Researcher: A phenylalanine on one of the target's helices sits amid several aromatic side chains of this nanobody. The target is a calponin-homology (CH) domain-containing protein from Pancrustacea.

Its sequence is: MCEESWRDCCAWLTRIGLITQEHRANSPTATVKDLAYNLRDGVQICRLLNLIQPNSLDLKDISQKPQMAQFLCLRNIRTFLQVCKNVFELKDTDLFQPSMLFDLSDFGKVLCTLSKLSSCPKAQRSNIP

The starting nanobody is: EVQLVESGGGLVQAGDSLRLSCTASGRSVGDSEVAWFRQAPGKEREFVSVIEPEKGLTDYADSVRGRFSISADSAKNTVYLQMNSLKPEDTAVYYCAVFDGDSDDPFTDLEELFHWGQGTQVTVSS

In silico complex, binder last:
């Protein structure tokens, strides 16, 4: 699961409705950076949680246009991780640290967290592969 | 040592305006993320507004958007919060805070990511 290609992640994000087939990350010429940059500000991963299970978080509690300001992005990323643990019951060892996404210091760990999220019980009950 | 001094609080009537100031030392506000938080009696401290002057970035809590405006004067190393159309529910101690962000643990309190001022009381009577 954690070793899934970033294109498998894009496919899942498309099936669940977070991004469209026409999204830049789905382009034949895209690289993993196209996905990573889309996720860096924390907005899309917070929206993802509500697509998996409605009302998992209140989007009014995050910064929807953080413009890469560090506090605003980190608040979004921290909110995502907290909900992953408290609502979706991911273990601490399944979670990335905020700098791994914000600074892209370890995007592989981010992909691992997303893979674990896709296979958790609440994601399986939503009929999203 | 980073120090933040808030001023400008007081007692006002609903509908009035008030301007808070936060003067920093030990850190330049120009390249910092500076925020205002508030804490009403018996409630948790809540986010109000943030500015990063060099990037021209501002954001507001929905409860104050359109009524409050944050700005900075880098020459005076000071951040302002202009509060218009004040309501009794705006009554709180208002805190200035500078983001320090050196923890990678998402489960610590958000307050640990900031250096805090002492606060200034704002009371809005009906």
């Amino acid at each position: 699961m954690c070793e899934e290609s970033w294109r498998d992640c894009c496919a899942w994000l498309t099936r669940i409705g977070l991004i469209t087939q026409e999204h830049r990350a789905n382009s034949p010429t895209a690289t993993v950076k196209d996905l990573a940059y889309n996720l860096r500000d924390g907005v899309q991963i917070c929206r993802l949680l509500n697509l998996i299970q409605p009302n998992s978080l209140d989007l009014k509690d995050i910064s929807q246009k953080p413009q890469m300001a560090q506090f605003l992005c980190l608040r979004n990323i921290r909110t995502f991780l907290q909900v992953c643990k408290n609502v979706f019951e991911l273990k601490d060892t399944d979670l990335f640290q905020p700098s791994m996404l914000f600074d892209l210091s370890d995007f592989g760990k981010v992909l691992c967290t997303l893979s674990k999220l896709s296979s958790c019980p609440k994601a399986q009950r939503s009929n999203i592969p | 040592e980073v120090q933040l001094v808030e001023s400008g609080g007081g007692l006002v009537q609903a509908g009035d305006s008030l301007r808070l100031s936060c003067t920093a030392s030990g850190r330049s506000v120009g390249d910092s993320e500076v925020a205002w938080f508030r804490q009403a009696p018996g409630k948790e401290r809540e986010f109000v507004s943030v500015i990063e002057p060099e990037k021209g970035l501002t954001d507001y809590a929905d409860s104050v958007r359109g009524r409050f405006s944050i700005s900075a004067d880098s020459a005076k190393n000071t951040v302002y919060l202009q509060m218009n159309s004040l309501k009794p529910e705006d009554t709180a101690v208002y805190y200035c805070a500078v983001f320090d962000g050196d923890s990678d643990d998402p489960f610590t309190d958000l307050e640990e990511l900031f250096h805090w001022g002492q606060g200034t009381q704002v009371t809005v009577s009906s």

How do they meet?

Modeller: Every structure and binding effect here is a prediction, with no measurement behind it. Numbering runs sequentially along each chain, without an antibody scheme. That residue is target Phe71, surrounded by binder Glu33, Phe47, Phe99, Leu110 and Phe114. CDR2 covers target Gln67, Ala69 and Leu72, while CDR3 extends across target Arg78 and Leu81 to Ser99.

Researcher: What do D104E and L113T do in CDR3?

Modeller: They are predicted to destabilize the complex. Glu104 preserves the aspartate's hydrogen bonds to target Ser99 but loses its close fit against Gln97 and Ser99. The shorter Thr113 gives up the leucine's contact with target Arg78. Either loss could matter.

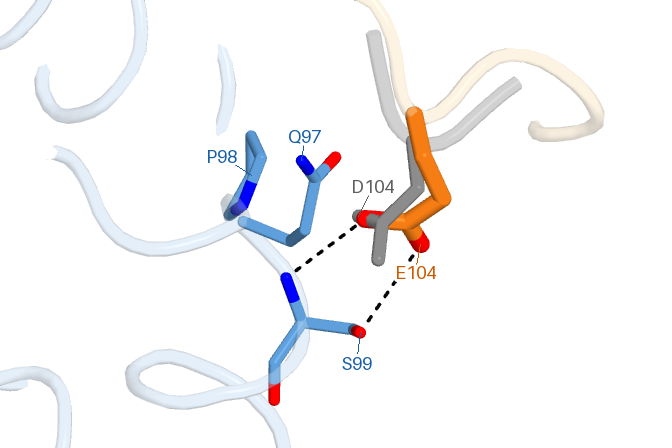
D104E beside target Gln97, Pro98 and Ser99, with the old side chain gray, the new one orange and target residues blue. Throughout, dashed lines are the polar contacts of just the one model drawn; the text follows the consensus of the predictions, so the two can differ.

Researcher: And F114Y, also in CDR3?

Modeller: It scores below the starting design. Either ring meets target Phe71, but with tyrosine present, binder Phe99 loses touch with that residue. The added hydroxyl may disturb the aromatic cluster.

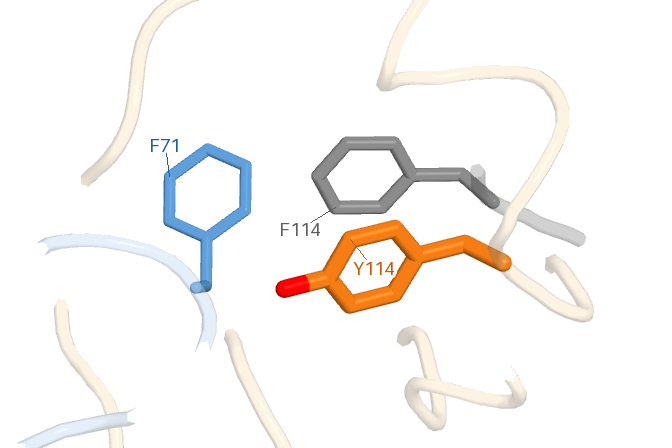
F114Y beside target Phe71.

Researcher: What about V50Y in CDR2 with F99H in CDR3?

Modeller: This variant also scores below the start. Tyr50 adds target Ala69 and Phe71 to the valine's Leu72 contact. However, where Phe99 reaches target Gln70, Phe71 and Leu74, the smaller, more polar histidine meets only Phe71, which may outweigh the gain.

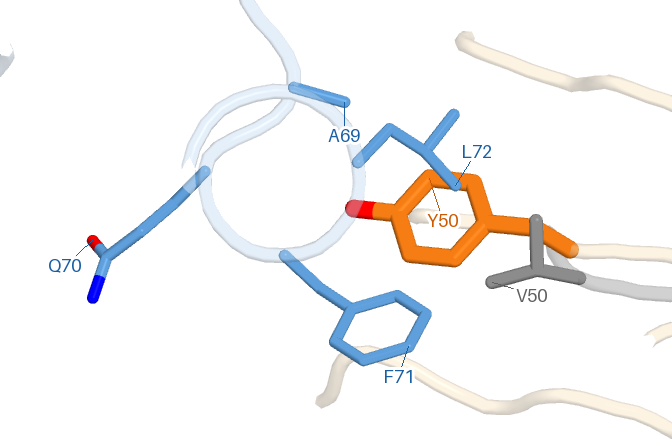
V50Y with target Ala69, Gln70, Phe71 and Leu72.

Researcher: How do F99V and P106L fare in CDR3?

Modeller: Far below the start. No reliable binding arrangement emerges, so the new contacts are unknown. The pair removes both an aromatic ring and a proline that rests against target Arg78, Leu81 and Pro98.

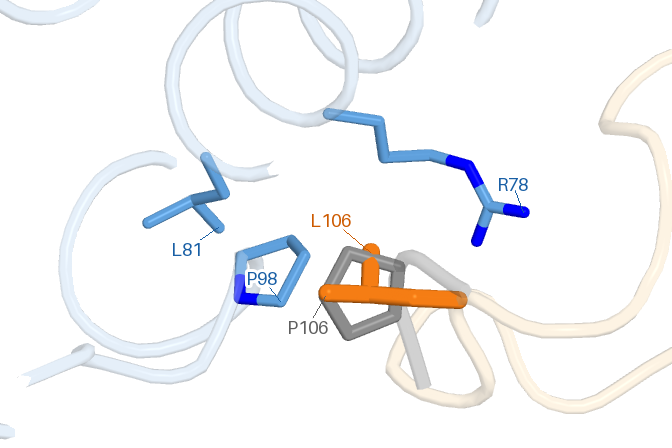
P106L with target Arg78, Leu81 and Pro98.

Researcher: And L57R in CDR2 with T108N in CDR3?

Modeller: The pair is predicted to destabilize the complex. Arg57 trades the leucine's contacts with target Gln67 and Ala69 for Met68. Asn108 retains the backbone hydrogen bond to target Arg78 and adds one through its side chain, so an extra bond need not improve a design.

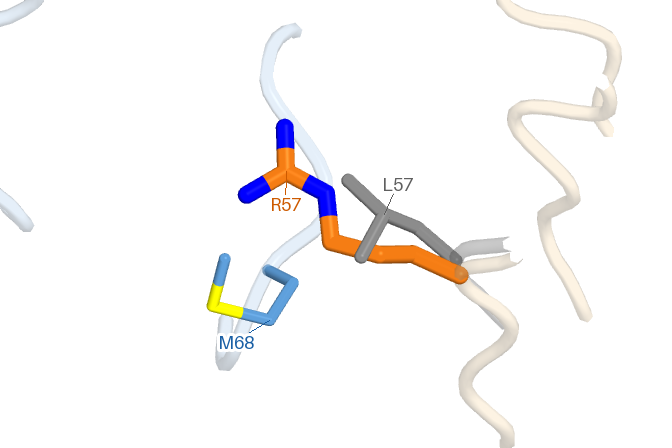
L57R near target Met68, with the old binder overlaid on the new pose.

Researcher: What about D59P in CDR2 with L110E in CDR3?

Modeller: This variant scores above the start and becomes the current lead. Pro59 keeps the aspartate's contact with target Leu72 and adds Ala69. Glu110 touches target Phe71 as the leucine does, but also forms salt bridges with Arg75 and Arg78. Binder Glu33 and Glu52 gain hydrogen bonds to target Gln70. Both nonpolar packing and charge pairing plausibly help, though their shares cannot be separated.

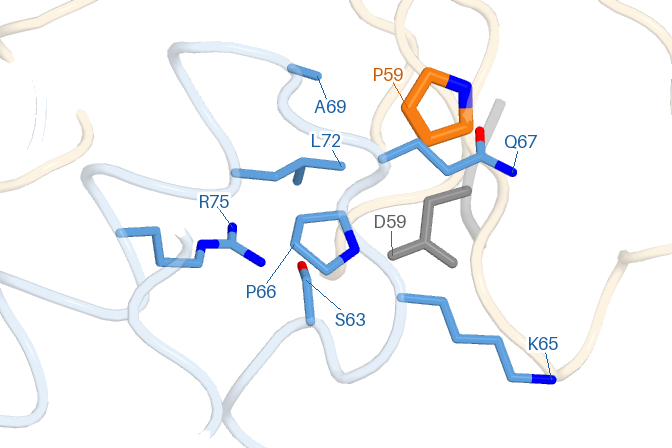
D59P with target residues including Gln67, Ala69, Leu72 and Arg75.

Researcher: What does F99M do on that background?

Modeller: It scores below the current lead. Methionine keeps target Phe71 but loses Leu74, and binder Glu110 loses its salt bridge to target Arg78. A flexible chain may span this hydrophobic patch less well than a flat ring.

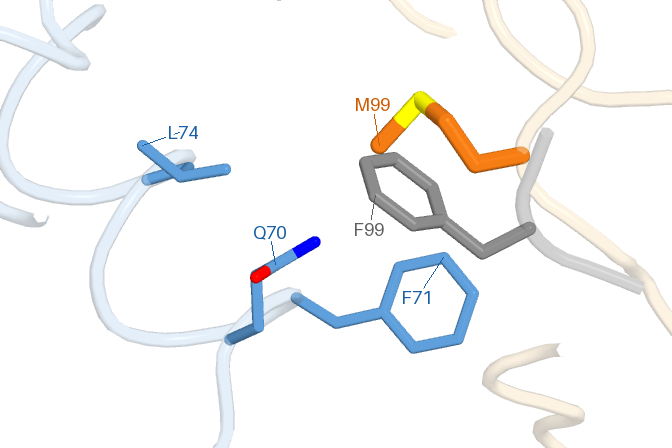
F99M with target Gln70, Phe71 and Leu74.

Researcher: And V50D with L57I, both in CDR2?

Modeller: Together they are predicted to stabilize the complex, and both carry forward. Ile57 lies against target Ala69 just as leucine does. Asp50 gives up the valine's contact with target Leu72 and only grazes Phe71. These contacts do not explain the improvement.

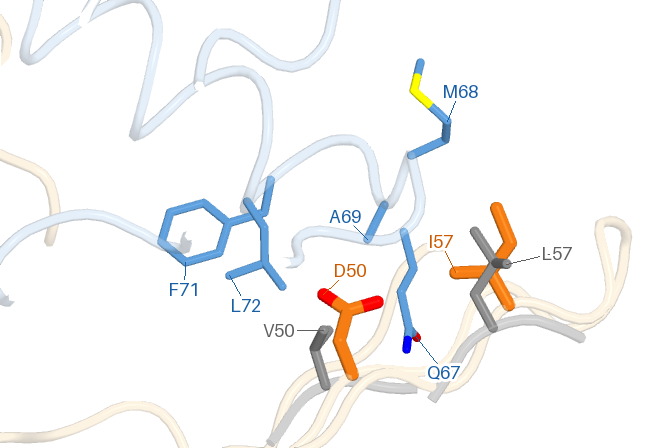
L57I and V50D with target Gln67, Met68, Ala69, Phe71 and Leu72.

Researcher: How does P106F compare?

Modeller: It scores far below the current lead. Proline fits against target Arg78, Leu81 and Pro98 while its backbone hydrogen-bonds to Gln82. Of these, phenylalanine retains only Leu81. The compact, rigid proline probably sets a loop shape that a larger hydrophobic residue cannot reproduce.

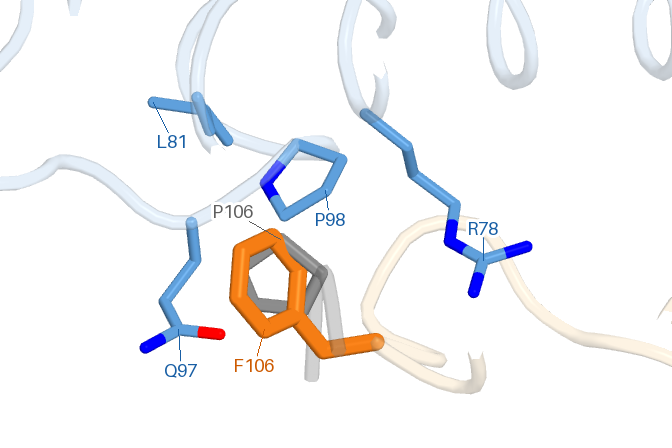
P106F with target Arg78, Leu81, Gln97 and Pro98.

Researcher: What about T58D in CDR2 with D104H?

Modeller: They are predicted to destabilize the complex greatly, and the binder's placement is too uncertain to assign new contacts. Thr58 merely brushes target Gln67, whereas Asp104 hydrogen-bonds to target Ser99. That makes D104H the likelier cause, without proving it.

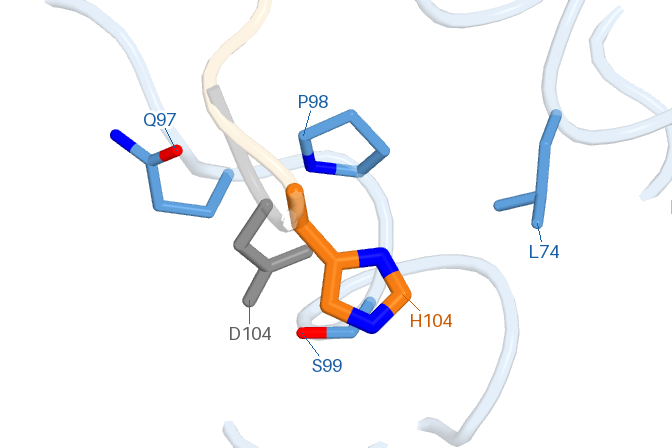
D104H with target Leu74, Gln97, Pro98 and Ser99.

Researcher: And F99Y with D104I?

Modeller: That variant falls far below the current lead. Tyr99 keeps target Phe71 and Leu74 but loses Gln70. Ile104 still meets target Gln97 and makes a backbone hydrogen bond to it, but its nonpolar side chain cannot replace the aspartate's bonds to target Ser99. Both changes may contribute.

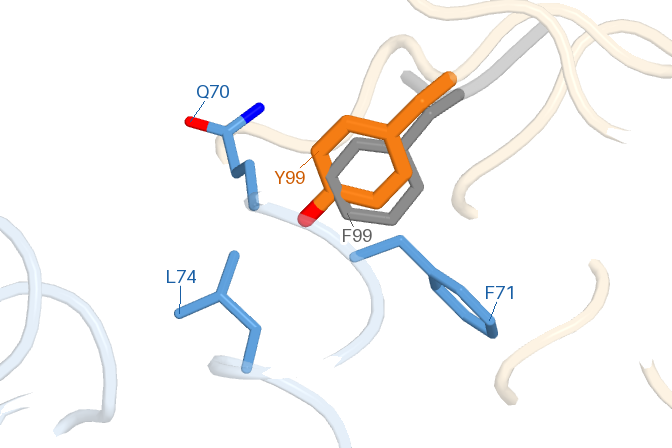
F99Y with target Gln70, Phe71 and Leu74.

Researcher: What happens with the neighboring substitutions D104R and D105T?

Modeller: They score below the current lead. Arg104 finds no lasting partner, abandoning target Gln97 and Ser99. Thr105 only skims target Arg78 and Gln97, without the earlier backbone hydrogen bond to Arg78. Making this loop less negative may also suit the target's nearby arginine poorly.

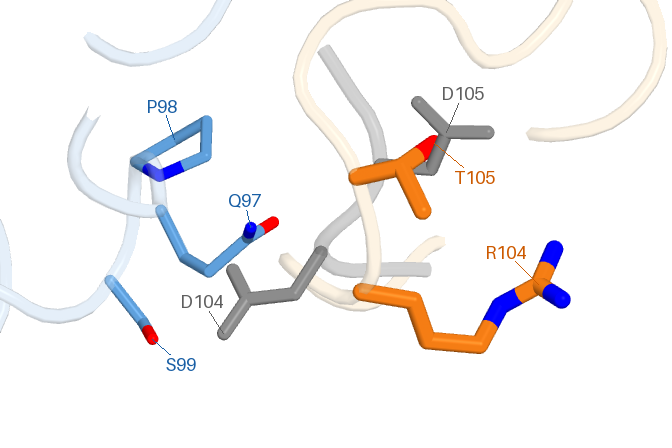
D104R and D105T with target Gln97, Pro98 and Ser99.

Researcher: How about I57W with E110Y?

Modeller: A large destabilization is predicted. Trp57 touches target Met68 instead of Ala69. Tyr110 hydrogen-bonds to the backbone of target Phe71 and leans on Arg75, but its neutral side chain cannot keep the glutamate's salt bridge. Binder Phe47 also loses target Phe71, suggesting disruption beyond the substituted positions.

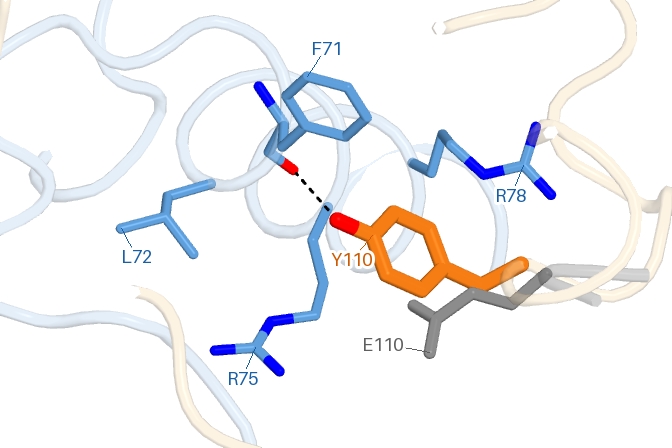
E110Y with target Phe71, Leu72, Arg75 and Arg78.

Researcher: What does S103I do in CDR3?

Modeller: It is predicted to stabilize the complex and joins the current lead. Binder Ser103 has no consistent target contact, whereas isoleucine reaches target Leu74 and Ser99. Elsewhere, binder Phe107 regains target Leu81, and binder Leu113 picks up target Phe71. This substitution stands alone, so it earns the credit, probably by extending the hydrophobic contact around target Leu74.

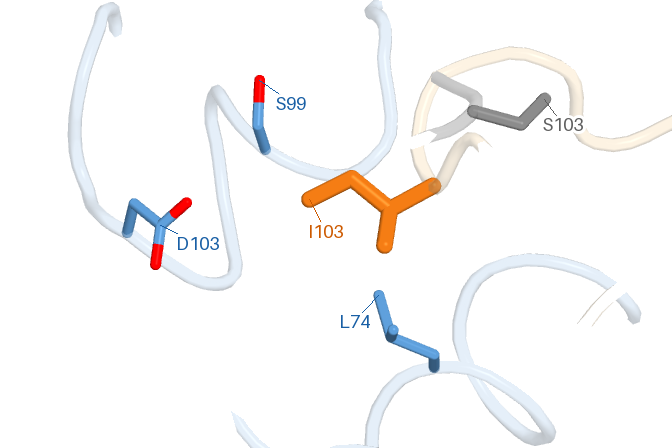
S103I with target Leu74, Ser99 and Asp103.

Researcher: And V29I in CDR1 with P53L in CDR2?

Modeller: The variant scores about level with the current lead and is not kept. Neither position engages the target consistently before or after, which fits the lack of change.

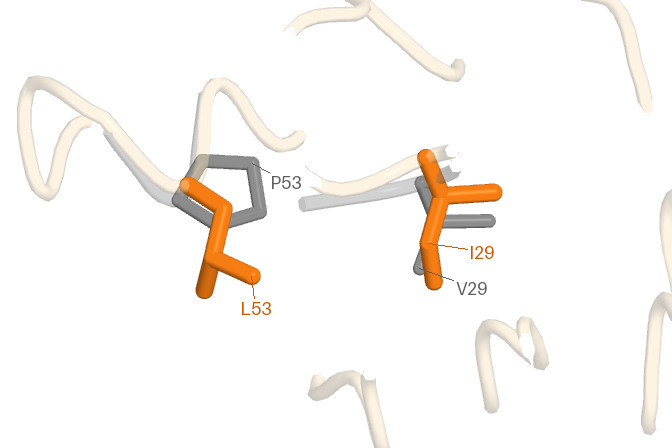
V29I and P53L, with no target residue close enough to draw.

Researcher: What about I57F with L113R?

Modeller: This pair scores far below the current lead. Phe57 leaves target Ala69 for Arg40 and Met68, echoing the move to Met68 seen with arginine and tryptophan. Arg113 loses the leucine's contacts with target Phe71 and Arg78, perhaps through repulsion between positive charges. Either substitution could be responsible.

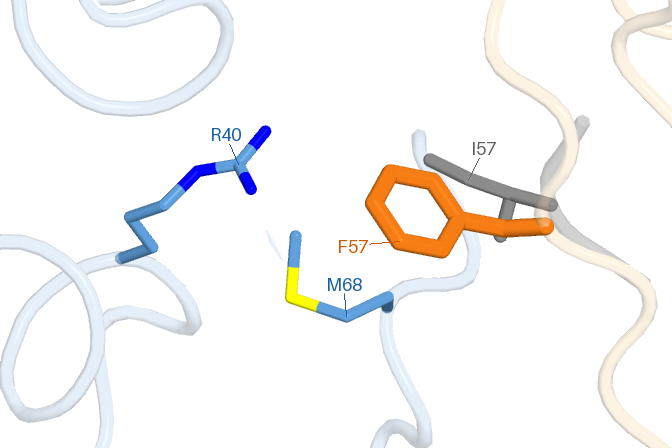
I57F near target Arg40 and Met68, with the old binder overlaid on the new pose.

Researcher: And E33I in CDR1?

Modeller: It is predicted to destabilize the complex strongly. Glu33 lies against target Gln70 and Phe71, hydrogen-bonding to the former's side chain and the latter's backbone. Isoleucine can form neither bond and just rests on Gln70. The binder shifts, separating its Phe47 from target Phe71 and its Pro59 from target Leu72, so the glutamate seems to hold the interface in register.

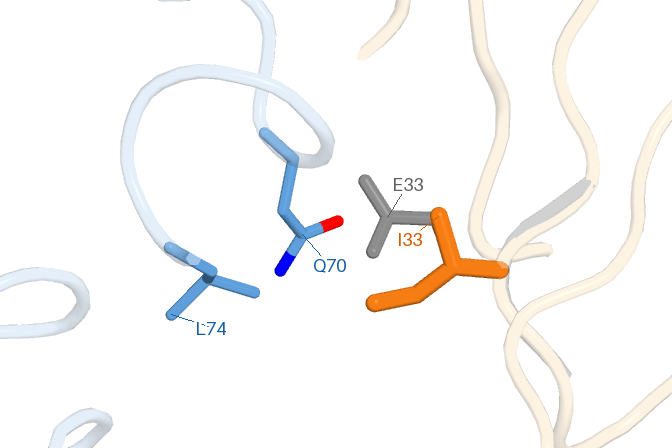
E33I near target Gln70 and Leu74, with the old binder overlaid on the new pose.

Researcher: Which design comes out best overall?

Modeller: The one carrying V50D, L57I, D59P, S103I and L110E. It scores far above the start, with a confidently predicted interface.

Its sequence is: EVQLVESGGGLVQAGDSLRLSCTASGRSVGDSEVAWFRQAPGKEREFVSDIEPEKGITPYADSVRGRFSISADSAKNTVYLQMNSLKPEDTAVYYCAVFDGDIDDPFTDEEELFHWGQGTQVTVSS

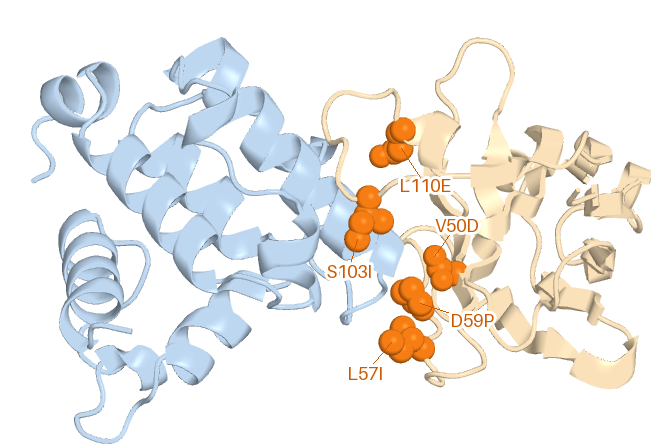
The whole final complex, with the target pale blue, the binder pale orange and side chains that differ from the start as orange spheres.

Researcher: So what does this target want from a binder?

Modeller: The predictions favor a hydrophobic cover over target Phe71 and Leu74, built from binder Phe47, Phe99, Ile103, Leu113 and Phe114. Around it they favor acidic side chains with specific partners: binder Glu33 for target Gln70 and the Phe71 backbone, binder Glu110 for target Arg75, and binder Asp104 for target Ser99. Compact residues suit the flanks, with binder Pro106 against target Arg78, Leu81 and Pro98, and binder Ile57 and Pro59 at target Ala69.

Single substitutions argue against isoleucine at binder position 33, methionine at 99, phenylalanine at 106 and tyrosine at 114. The evidence at binder positions 57, 59, 104, 110 and 113 comes from pairs and is less certain, but it favors avoiding long or aromatic side chains at 57, loss of the acids at 104 and 110, and polar or positive residues at 113.